# Notebook: a nanobody against a DUF2505 domain-containing protein from Alcanivoracaceae

Target: MQFNESNRYPFPACAVVQVFGDKDYFITKYTGAGASNIQLLDEQQDDGKTRIAVSRQVDIDVDVPAFARKFVPDTITVVQVDSWDQTTLRGHLDIQFKGMPAVVKCDMTLADENDGCVLNLHFSVSINVPIVGDKLAKVLGADLKKKFQRDSHHAQEVMAEFVQRYL

Starting nanobody, numbered sequentially from its first residue: QVQLQESGGGLVQPGGSLRLSCAASGSTFPALLMGWYRQTPGNQRELVATISRRGITYYADSLKGRFTISRENAENTVYLQMNSLKPEDTAIYYCKYIELLRPGVWRIYWGQGTQVTVSS

Co-folded model of the target and the binder:
């Protein structure tokens, strides 16, 4: 299942892309979104290319059938890896859900627009379960889109705090 | 609709001090970011300092140690304390106010400017 989103910022793309390589941005963003056990797994910055890998625990709020609820953990570990090339303004993120055959991928571009910039996101949600995987991906993709929109306000507030470092 | 009222500019001798203030009114959302910019004739506005809602500050490199930005959140007001002023600090100083109404919807306001003149 695929979908597109866009975010606009009133800051130059060259400042915004540096925030996307700043580990403190991700830790603050995930903390304010209610995640626990946030751990930095990897931080690389070399020649304008950045990679940030963070694990976090999130509460399961997906509606599961009653017979399966006693086997579903209260929390799940999510591993997200964000990579950017600050020269090309292209990025990628991957989200893996530990213990589930679900993967989220997103291709990102950042471009200057007037006094600010626009972030374009192309999401792909896949579930490795034959036959029913496409239906599950559609349901999870719609839920992901909702959660992305719900969390966008907080993420943009955090962007405004950290972008100051790179103006 | 946000309105910005700047004050505190004027004429001062080299080595002197001024304190600029900018009070924001009419906002239904707190400012995420407030700051000061300055402009000399024939040039674009340049950043002086910014401060976030949580008090995190940034200063242009050329101004470190002489200027201090602060804010009073209860009054939605930002201040710029300018010490050890030099003739090259002569400019119109503009307040900038940034708020986020909803995801992707940003509003930016500029003050009308206040003149700072540093001259013998």
């Amino acid at each position: 299942m695929q979908f597109n989103e866009s975010n606009r910022y009133p800051f130059p793309a060259c400042a915004v892309v540096q925030v996307f390589g700043d580990k403190d941005y991700f830790i603050t963003k995930y903390t304010g979104a209610g995640a626990s056990n946030i751990q930095l797994l990897d931080e690389q910055q070399d020649d304008g290319k950045t990679r940030i890998a963070v694990s976090r625990q999130v509460d399961i709020d997906v509606d599961v059938p009653a017979f399966a609820r006693k086997f579903v953990p209260d929390t799940i570990t999510v591993v997200q890896v964000d990579s950017w090339d600050q020269t090309t303004l292209r990025g990628h993120l991957d989200i893996q859900f530990k213990g589930m055959p679900a993967v989220v991928k997103c291709d990102m571009t950042l471009a200057d627009e007037n006094d600010g910039c626009v972030l374009n996101l192309h999401f792909s949600v896949s579930i490795n379960v034959p036959i029913v995987g496409d239906k599950l991906a559609k349901v999870l993709g719609a839920d992901l889109k909702k959660k992305f929109q719900r969390d966008s306000h907080h993420a943009q507030e955090v962007m405004a705090e950290f972008v100051q470092r790179y103006l | 609709q946000v309105q910005l009222q700047e004050s505190g500019g004027g004429l001062v001798q080299p080595g002197g001090s001024l304190r600029l203030s900018c009070a924001a009114s009419g906002s239904t959302f707190p400012a995420l970011l407030m700051g000061w910019y300055r402009q000399t004739p024939g040039n674009q506005r340049e950043l002086v300092a910014t401060i976030s809602r949580r008090g995190i500050t940034y200063y242009a490199d050329s101004l470190k140690g002489r200027f201090t930005i602060s804010r009073e959140n209860a009054e939605n007001t930002v201040y710029l304390q300018m010490n050890s002023l030099k003739p090259e600090d002569t400019a119109i100083y503009y307040c900038k106010y940034i708020e986020l109404l909803r995801p992707g919807v940003w509003r930016i306001y500029w003050g009308q400017g206040t003149q700072v003149t540093v001259s013998s």

Everything reported here, both the structures and how well each design does at the interface, is a computer prediction and not a laboratory measurement.

## 1. R53K, Y58L, I98Y

The parent is the starting nanobody. With the substitutions R53K and Y58L in CDR2 and I98Y in CDR3, it is a much poorer predicted binder, so the parent stays. R53 forms a salt bridge with the target's E157, while K53 hardly reaches that residue. Y58 lies against the target's Q164; L58 does too, and adds R165. Y98 gains contact with P10 and F11 of the target, where I98 only grazed F11. K keeps the positive charge of R, so charge alone does not explain the drop, and the contacts do not show which substitution is to blame.

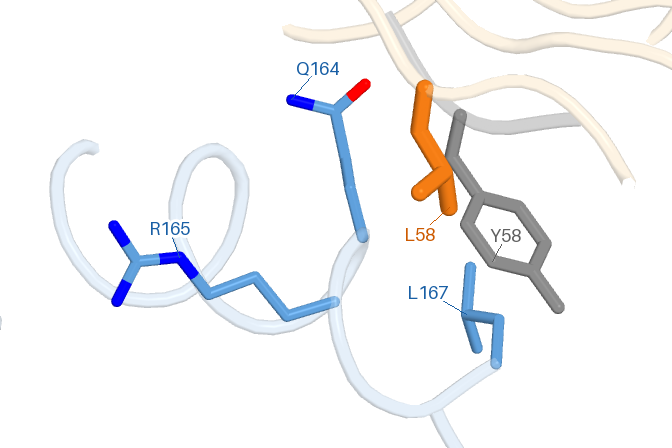
Y58L in close-up, with the old side chain in gray, the new one in orange and the target's Q164, R165 and L167 in blue. Only one of the repeated predictions is pictured each time, with dashes for its possible hydrogen bonds; the discussion ignores those that don't recur across predictions.

## 2. R53L, R102L, P103V

R53L in CDR2 joins R102L and P103V in CDR3. The result is about as good a predicted binder as the parent, which is kept. L53 gives up the salt bridge to the target's E157 and finds no lasting contact in its place. At 102, L stays as marginal to the target's H153 and Q156 as R was. V103 rests on S152 and H153, just as P103 does. Since the design holds level without the R53 bridge, that bridge probably contributes little here, though the other two substitutions could be masking a cost.

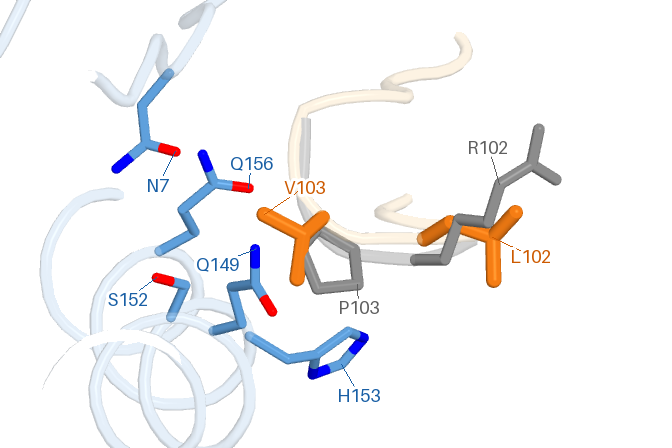
P103V and R102L beside the target's S152, H153 and Q156.

## 3. P30I, L100M, W106F

Substitutions P30I in CDR1 and L100M and W106F in CDR3 together make a better predicted binder, and this design becomes the parent. W106 spreads over the target's Y9, P10, F11, Q156 and A160, and its side chain hydrogen-bonds to the backbone of R8. F106 loses that bond and covers less, touching R8, Y9 and P10. M100 keeps L100's contacts with H153 and Q156, and residue 30 has no steady contact before or after. Nearby, I56 now meets E161 and I98 meets P10, but the backbone hydrogen bond from G104 to Q156 disappears. A smaller aromatic ring seems to be enough at 106; beyond that, the contacts do not account for the gain.

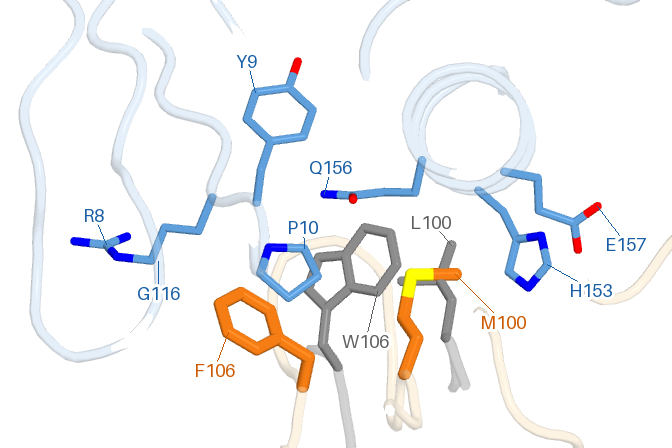
W106F and L100M, with the target's R8, Y9, P10, H153 and Q156 among the residues drawn.

## 4. T50V, R54F, P103E

The substitutions are T50V and R54F in CDR2 and P103E in CDR3, and they give a far poorer predicted binder than the parent, which remains in place. The model no longer places the binder reliably, so only the old contacts can be read. T50 hydrogen-bonds to the target's Q164 and packs against it, R54 holds a salt bridge with E161, and P103 lies on S152 and H153. F54 has no charge to offer E161, which probably hurts, but the three changes cannot be separated.

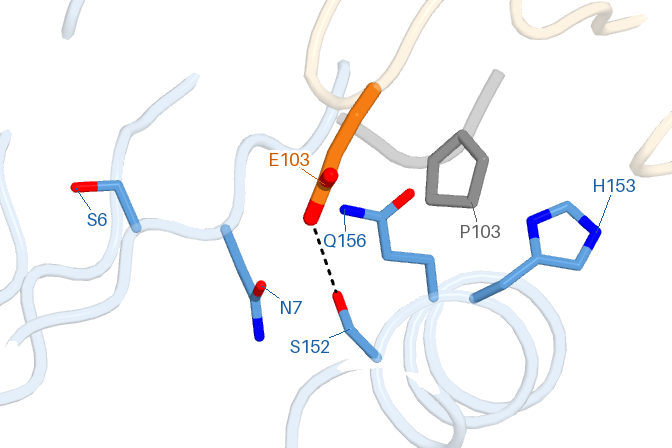
P103E near the target's S152, H153 and Q156.

## 5. L33H, T50R, M100P

L33H in CDR1, T50R in CDR2 and M100P in CDR3 are tried together. Predicted binding falls steeply, and the parent is unchanged. In the parent, L33 sits against the target's F11 and Q164, T50 bonds to and packs on Q164, and M100 covers H153 and Q156. None of these contacts can be traced in the variant, whose docking is uncertain. R50 is much longer than T50 and carries a charge, so it may fit poorly beside Q164; the other two substitutions may matter as much.

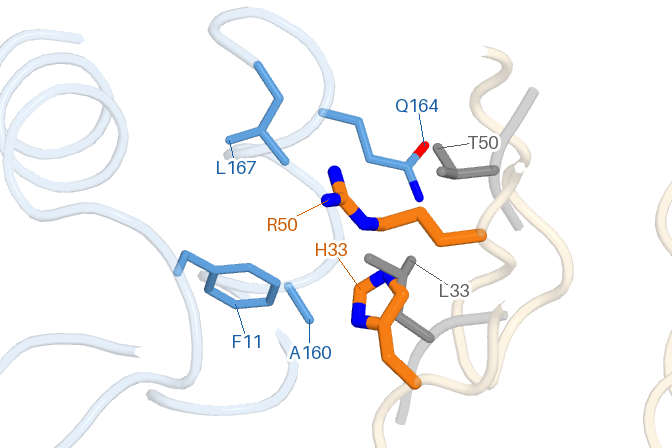
L33H and T50R, drawn with the target's F11, A160, Q164 and L167.

## 6. I98V, M100L, F106M

All three substitutions, I98V, M100L and F106M, fall in CDR3 and exchange one hydrophobic side chain for another. Even so, the variant is a much weaker predicted binder, and the parent carries on. There is no dependable pose to compare. What is at stake is I98's contact with the target's P10, M100's with H153 and Q156, and F106's with R8, Y9 and P10. M106 is greasy but has no aromatic ring, a plausible reason for the loss, though not one this trial isolates.

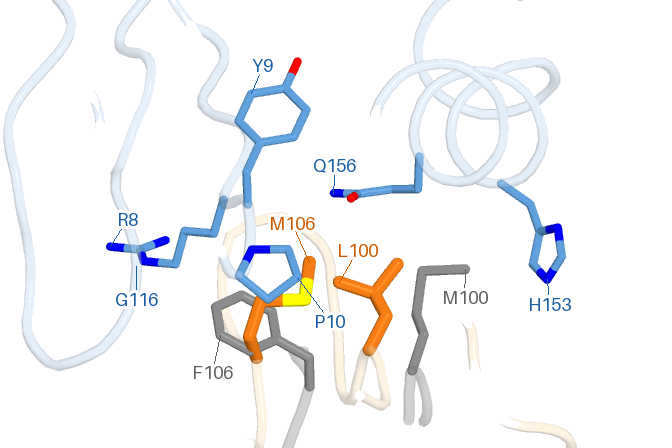
F106M and M100L laid onto the earlier design's pose, near the target's R8, Y9, P10, H153 and Q156.

## 7. L33Y, T57Y, F106I

This trial combines L33Y in CDR1, T57Y in CDR2 and F106I in CDR3. It is a far poorer predicted binder, so the parent is retained. The parent's L33 touches the target's F11 and Q164, T57 is only at the fringe of Q164, and F106 lies on R8, Y9 and P10. The variant's position on the target is too uncertain to show replacements. I106 keeps the hydrophobic character but loses the flat ring, which may weaken the hold on Y9 and P10; the two added tyrosines could equally be at fault.

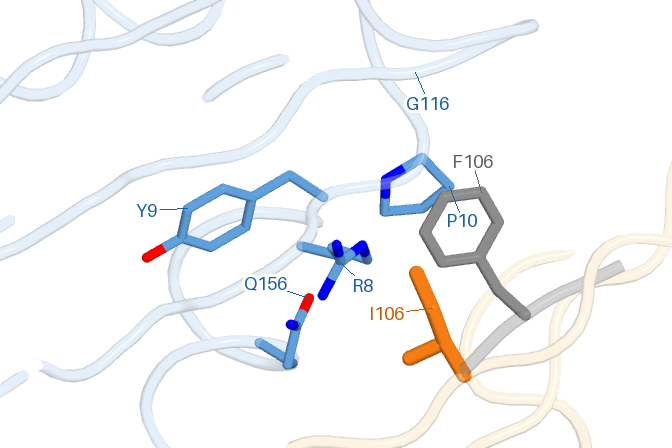
F106I next to the target's R8, Y9, P10 and Q156.

## 8. R54Q, F106V, I108A

Here R54Q in CDR2 is paired with F106V and I108A in CDR3. The parent stands, because the variant is a much poorer predicted binder. R54 has a salt bridge with the target's E161, F106 packs on R8, Y9 and P10, and I108 adds contact with P10. The prediction finds no trustworthy arrangement for the new side chains. One is uncharged and two are smaller than what they replace, so the interface probably loses both a charge pair and hydrophobic surface, in shares that cannot be told.

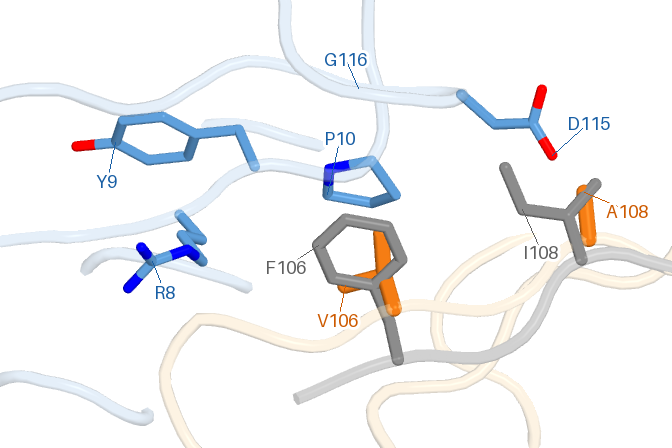
F106V and I108A laid onto the earlier design's pose, by the target's R8, Y9, P10 and D115.

## 9. T28I, R53L, Y58S

The substitutions T28I in CDR1 and R53L and Y58S in CDR2 yield a better predicted binder, and this design is the new parent. Residue 28 has no steady contact either way. L53 trades R53's salt bridge with the target's E157 for packing against the same residue. Y58 packs on Q164 and R165; S58 lets go of R165 but stays on Q164, and its side chain hydrogen-bonds to the Q164 backbone. I98 also picks up F11. A small polar side chain seems to suit the spot beside Q164, although the gain belongs to the three substitutions jointly.

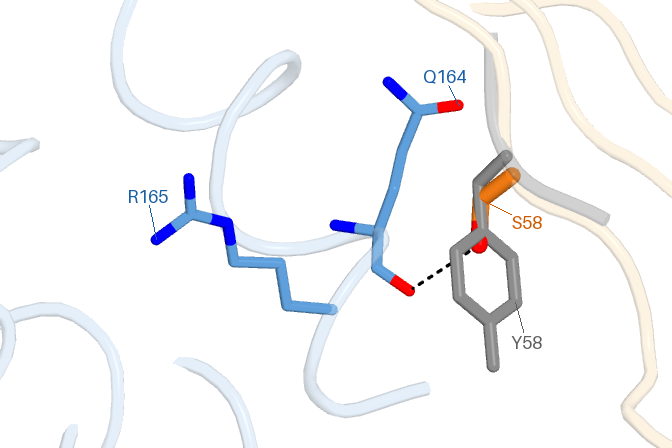
Y58S beside the target's Q164 and R165.

## 10. G55L, I56F, F106Y

G55L and I56F in CDR2 are combined with F106Y in CDR3. This is a far weaker predicted binder, and the parent is not replaced. G55 makes no steady contact, but its neighbor I56 packs on the target's E161 and gives a backbone hydrogen bond to Q164. F106 covers R8, Y9, P10 and Q156. With the variant's pose unreliable, the fate of these contacts is unknown. Every new side chain is larger than the old one, so crowding is a reasonable suspicion, with no single culprit.

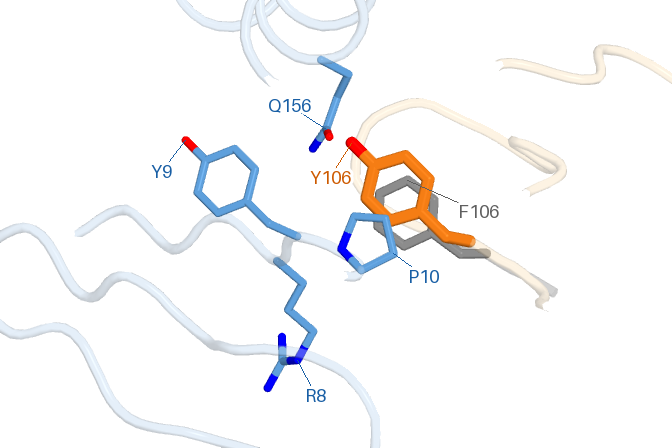
F106Y laid onto the earlier design's pose, with the target's R8, Y9, P10 and Q156.

## 11. I51L, P103G, I108V

With I51L in CDR2 and P103G and I108V in CDR3, predicted binding becomes much poorer and the parent holds its place. I51 only brushes the target's Q164, P103 rests on S152 and H153, and I108 touches D115. No firm pose emerges for the variant. G103 has no side chain with which to cover S152 and H153, a likely weakness, but L51 and V108 came along with it.

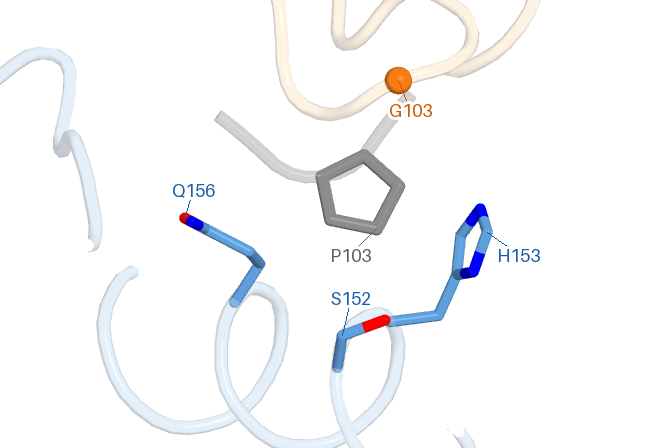
P103G laid onto the earlier design's pose, near the target's S152, H153 and Q156.

## 12. L33I, R54G, F106Y

L33I in CDR1, R54G in CDR2 and F106Y in CDR3 produce a much poorer predicted binder; the parent stays. This time the new contacts can be read. I33 keeps the target's F11 but loses Q164. G54 swaps R54's salt bridge with E161 for a backbone hydrogen bond to the same residue. Y106 still packs on Y9 and P10 and hydrogen-bonds to Q156, but no longer covers R8. T50 stops packing on Q164, I56 loses its backbone bond there, and I98 leaves F11. Glycine cannot supply a charge to pair with E161, which probably accounts for part of the loss.

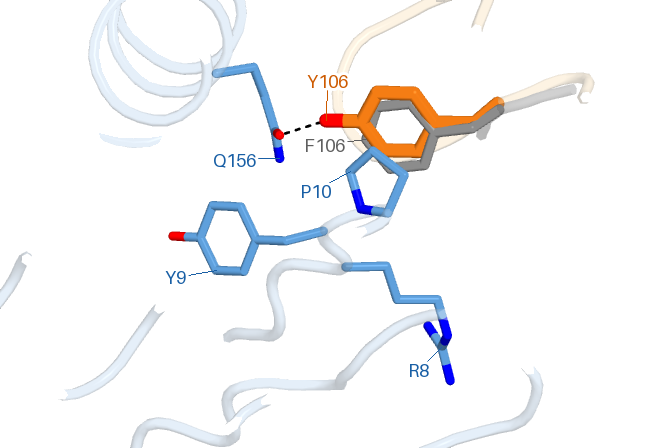
F106Y with the target's R8, Y9, P10 and Q156.

## 13. S52N, I56V, F106H

The substitutions S52N and I56V in CDR2 and F106H in CDR3 make a far poorer predicted binder, leaving the parent as it was. S52 and I56 both pack on the target's E161, I56 also has its backbone bond to Q164, and F106 lies across R8, Y9, P10 and Q156. The variant cannot be placed with confidence. H106 has a ring, but a more polar one than F106, so it may be less at home against Y9 and P10; the CDR2 substitutions may contribute too.

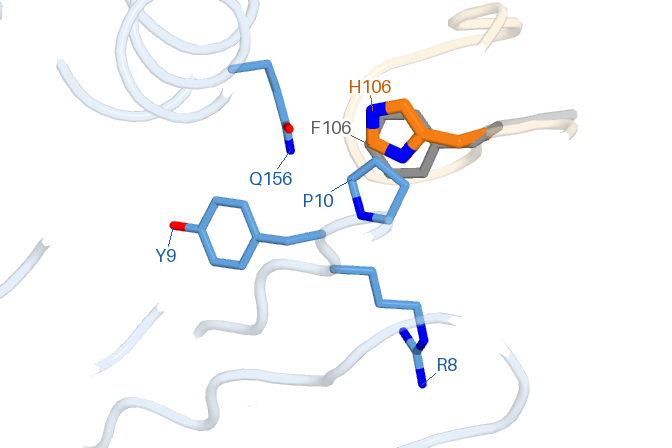
F106H laid onto the earlier design's pose, by the target's R8, Y9, P10 and Q156.

## 14. T50V, T57G, R102N

T50V and T57G in CDR2 and R102N in CDR3 give a poorer predicted binder, though not drastically so, and the parent is kept. V50 still packs on the target's Q164 but has lost T50's hydrogen bond to it. G57 and N102 drop the faint contacts of T57 with Q164 and R102 with H153. Around them, L33 shifts from Q164 to A160, and the bonds of I56 and S58 to Q164 vanish. V is close to T in size but cannot hydrogen-bond through its side chain, which fits the weaker hold on Q164.

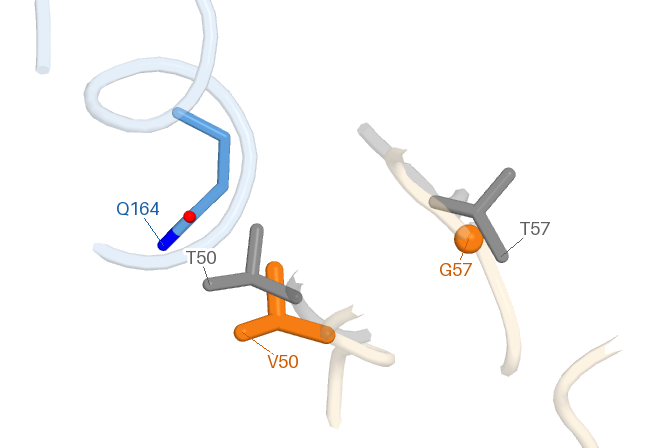
T50V and T57G at the target's Q164.

## 15. R54K, G104N, F106L

R54K in CDR2 is tested with G104N and F106L in CDR3. The variant is a much weaker predicted binder, and the parent goes on unchanged. R54 pairs with the target's E161, G104 just skims R8 and Q156, and F106 packs on R8, Y9, P10 and Q156. Where the new side chains settle is not predicted reliably. K54 keeps the positive charge, so loss of charge is not the explanation; the missing ring in L106 or the added bulk of N104 may be.

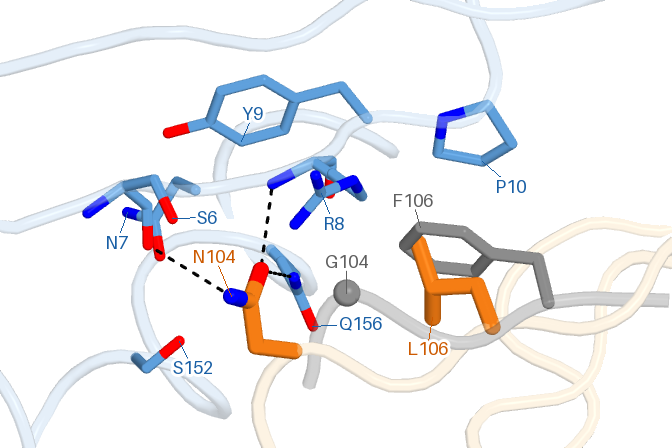
F106L and G104N, with the target's R8, Y9, P10, S152 and Q156 among the residues drawn.

## 16. I30Q, T50Q, P103T

I30Q in CDR1, T50Q in CDR2 and P103T in CDR3 come together in a far poorer predicted binder. The parent remains. I30 comes only marginally near the target's H153, T50 bonds to and packs on Q164, and P103 covers S152 and H153. The variant offers no settled contacts to set against these. Q50 is polar like T50 but longer, so it may not fit as well beside Q164, though this trial cannot single it out.

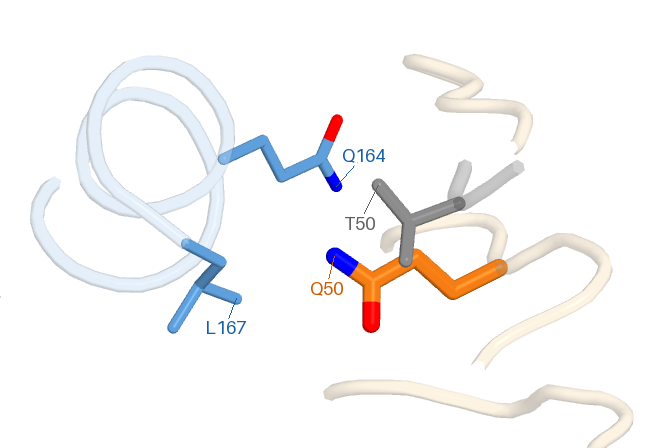
T50Q near the target's Q164 and L167.

## 17. A31G, I56V, M100L

A31G in CDR1, I56V in CDR2 and M100L in CDR3 are mild substitutions, yet the design is a poorer predicted binder and the parent is kept. V56 preserves I56's packing on the target's E161 and its backbone bond to Q164. L100 preserves M100's contacts with H153 and Q156, and residue 31 touches nothing steadily. The one recorded loss is F106's contact with Q156. Glycine makes a chain more flexible, so G31 might loosen CDR1, but the contacts explain little of this result.

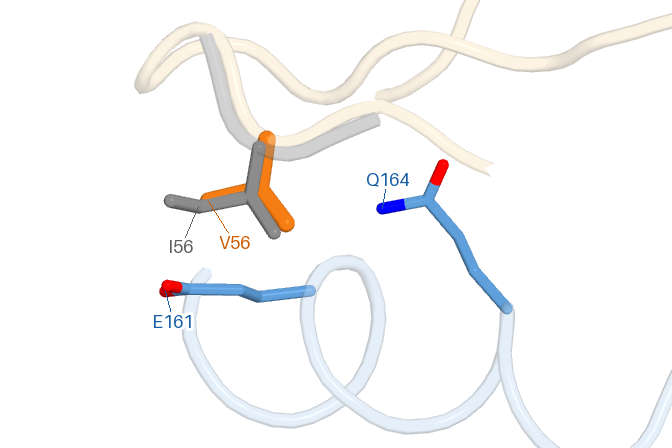
I56V beside the target's E161 and Q164.

## 18. L32F, S52K, I98L

With L32F in CDR1, S52K in CDR2 and I98L in CDR3, the nanobody is a much poorer predicted binder than the parent, which stands. L32 packs on the target's E157 and A160, S52 on E161, and I98 on P10 and F11. The variant's pose is not reliable. K52 brings a positive charge near the acidic E161, which might have been expected to help. F32 and K52 are both bulkier than the originals, so poor fit is one possible reason.

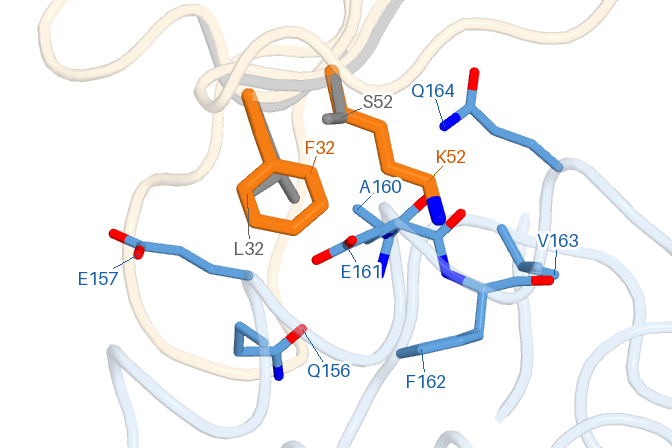
L32F and S52K laid onto the earlier design's pose, with the target's E157, A160 and E161 among the residues drawn.

## The final design

The best design is the parent from trial 9. It carries T28I, P30I, R53L, Y58S, L100M and W106F, and is a far better predicted binder than the starting nanobody, with a confidently predicted interface.

Final nanobody: QVQLQESGGGLVQPGGSLRLSCAASGSIFIALLMGWYRQTPGNQRELVATISLRGITSYADSLKGRFTISRENAENTVYLQMNSLKPEDTAIYYCKYIEMLRPGVFRIYWGQGTQVTVSS

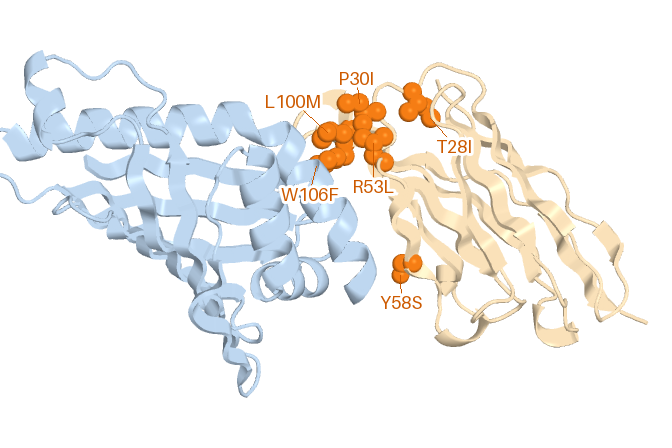
The whole final complex, with the target in pale blue, the binder in pale orange and the side chains that differ from the start as orange spheres.

## What this target wants from a binder

The predictions favor a nanobody that lies along the target helix residues from S152 to Q164 and reaches over to R8, Y9, P10 and F11.

Position 106 favors F, which packs on R8, Y9, P10 and Q156. M, I, V and L lack the ring, while Y and H are more polar, and every trial containing one of them does much worse, always with other substitutions present. Around it, hydrophobic side chains serve best: I at 98, M or L at 100, and I at 108. P103 covers S152 and H153; V holds level there, whereas E, G and T appear only in much poorer designs.

Q164 favors small polar partners: T at 50 and S at 58, with L33 and the backbone of I56 alongside. V, R and Q at 50 all accompany losses. E161 favors R at 54, for its salt bridge; F, Q, G and even K come with large drops. E157 is less demanding, since L can replace R at 53, and L32 packs there too.

What to avoid, as far as grouped substitutions can show, is bulk or charge at 50, loss of the aromatic ring at 106, and loss of the positive charge at 54. The gains from I at 28 and 30 are unproven individually, because neither residue makes steady contact.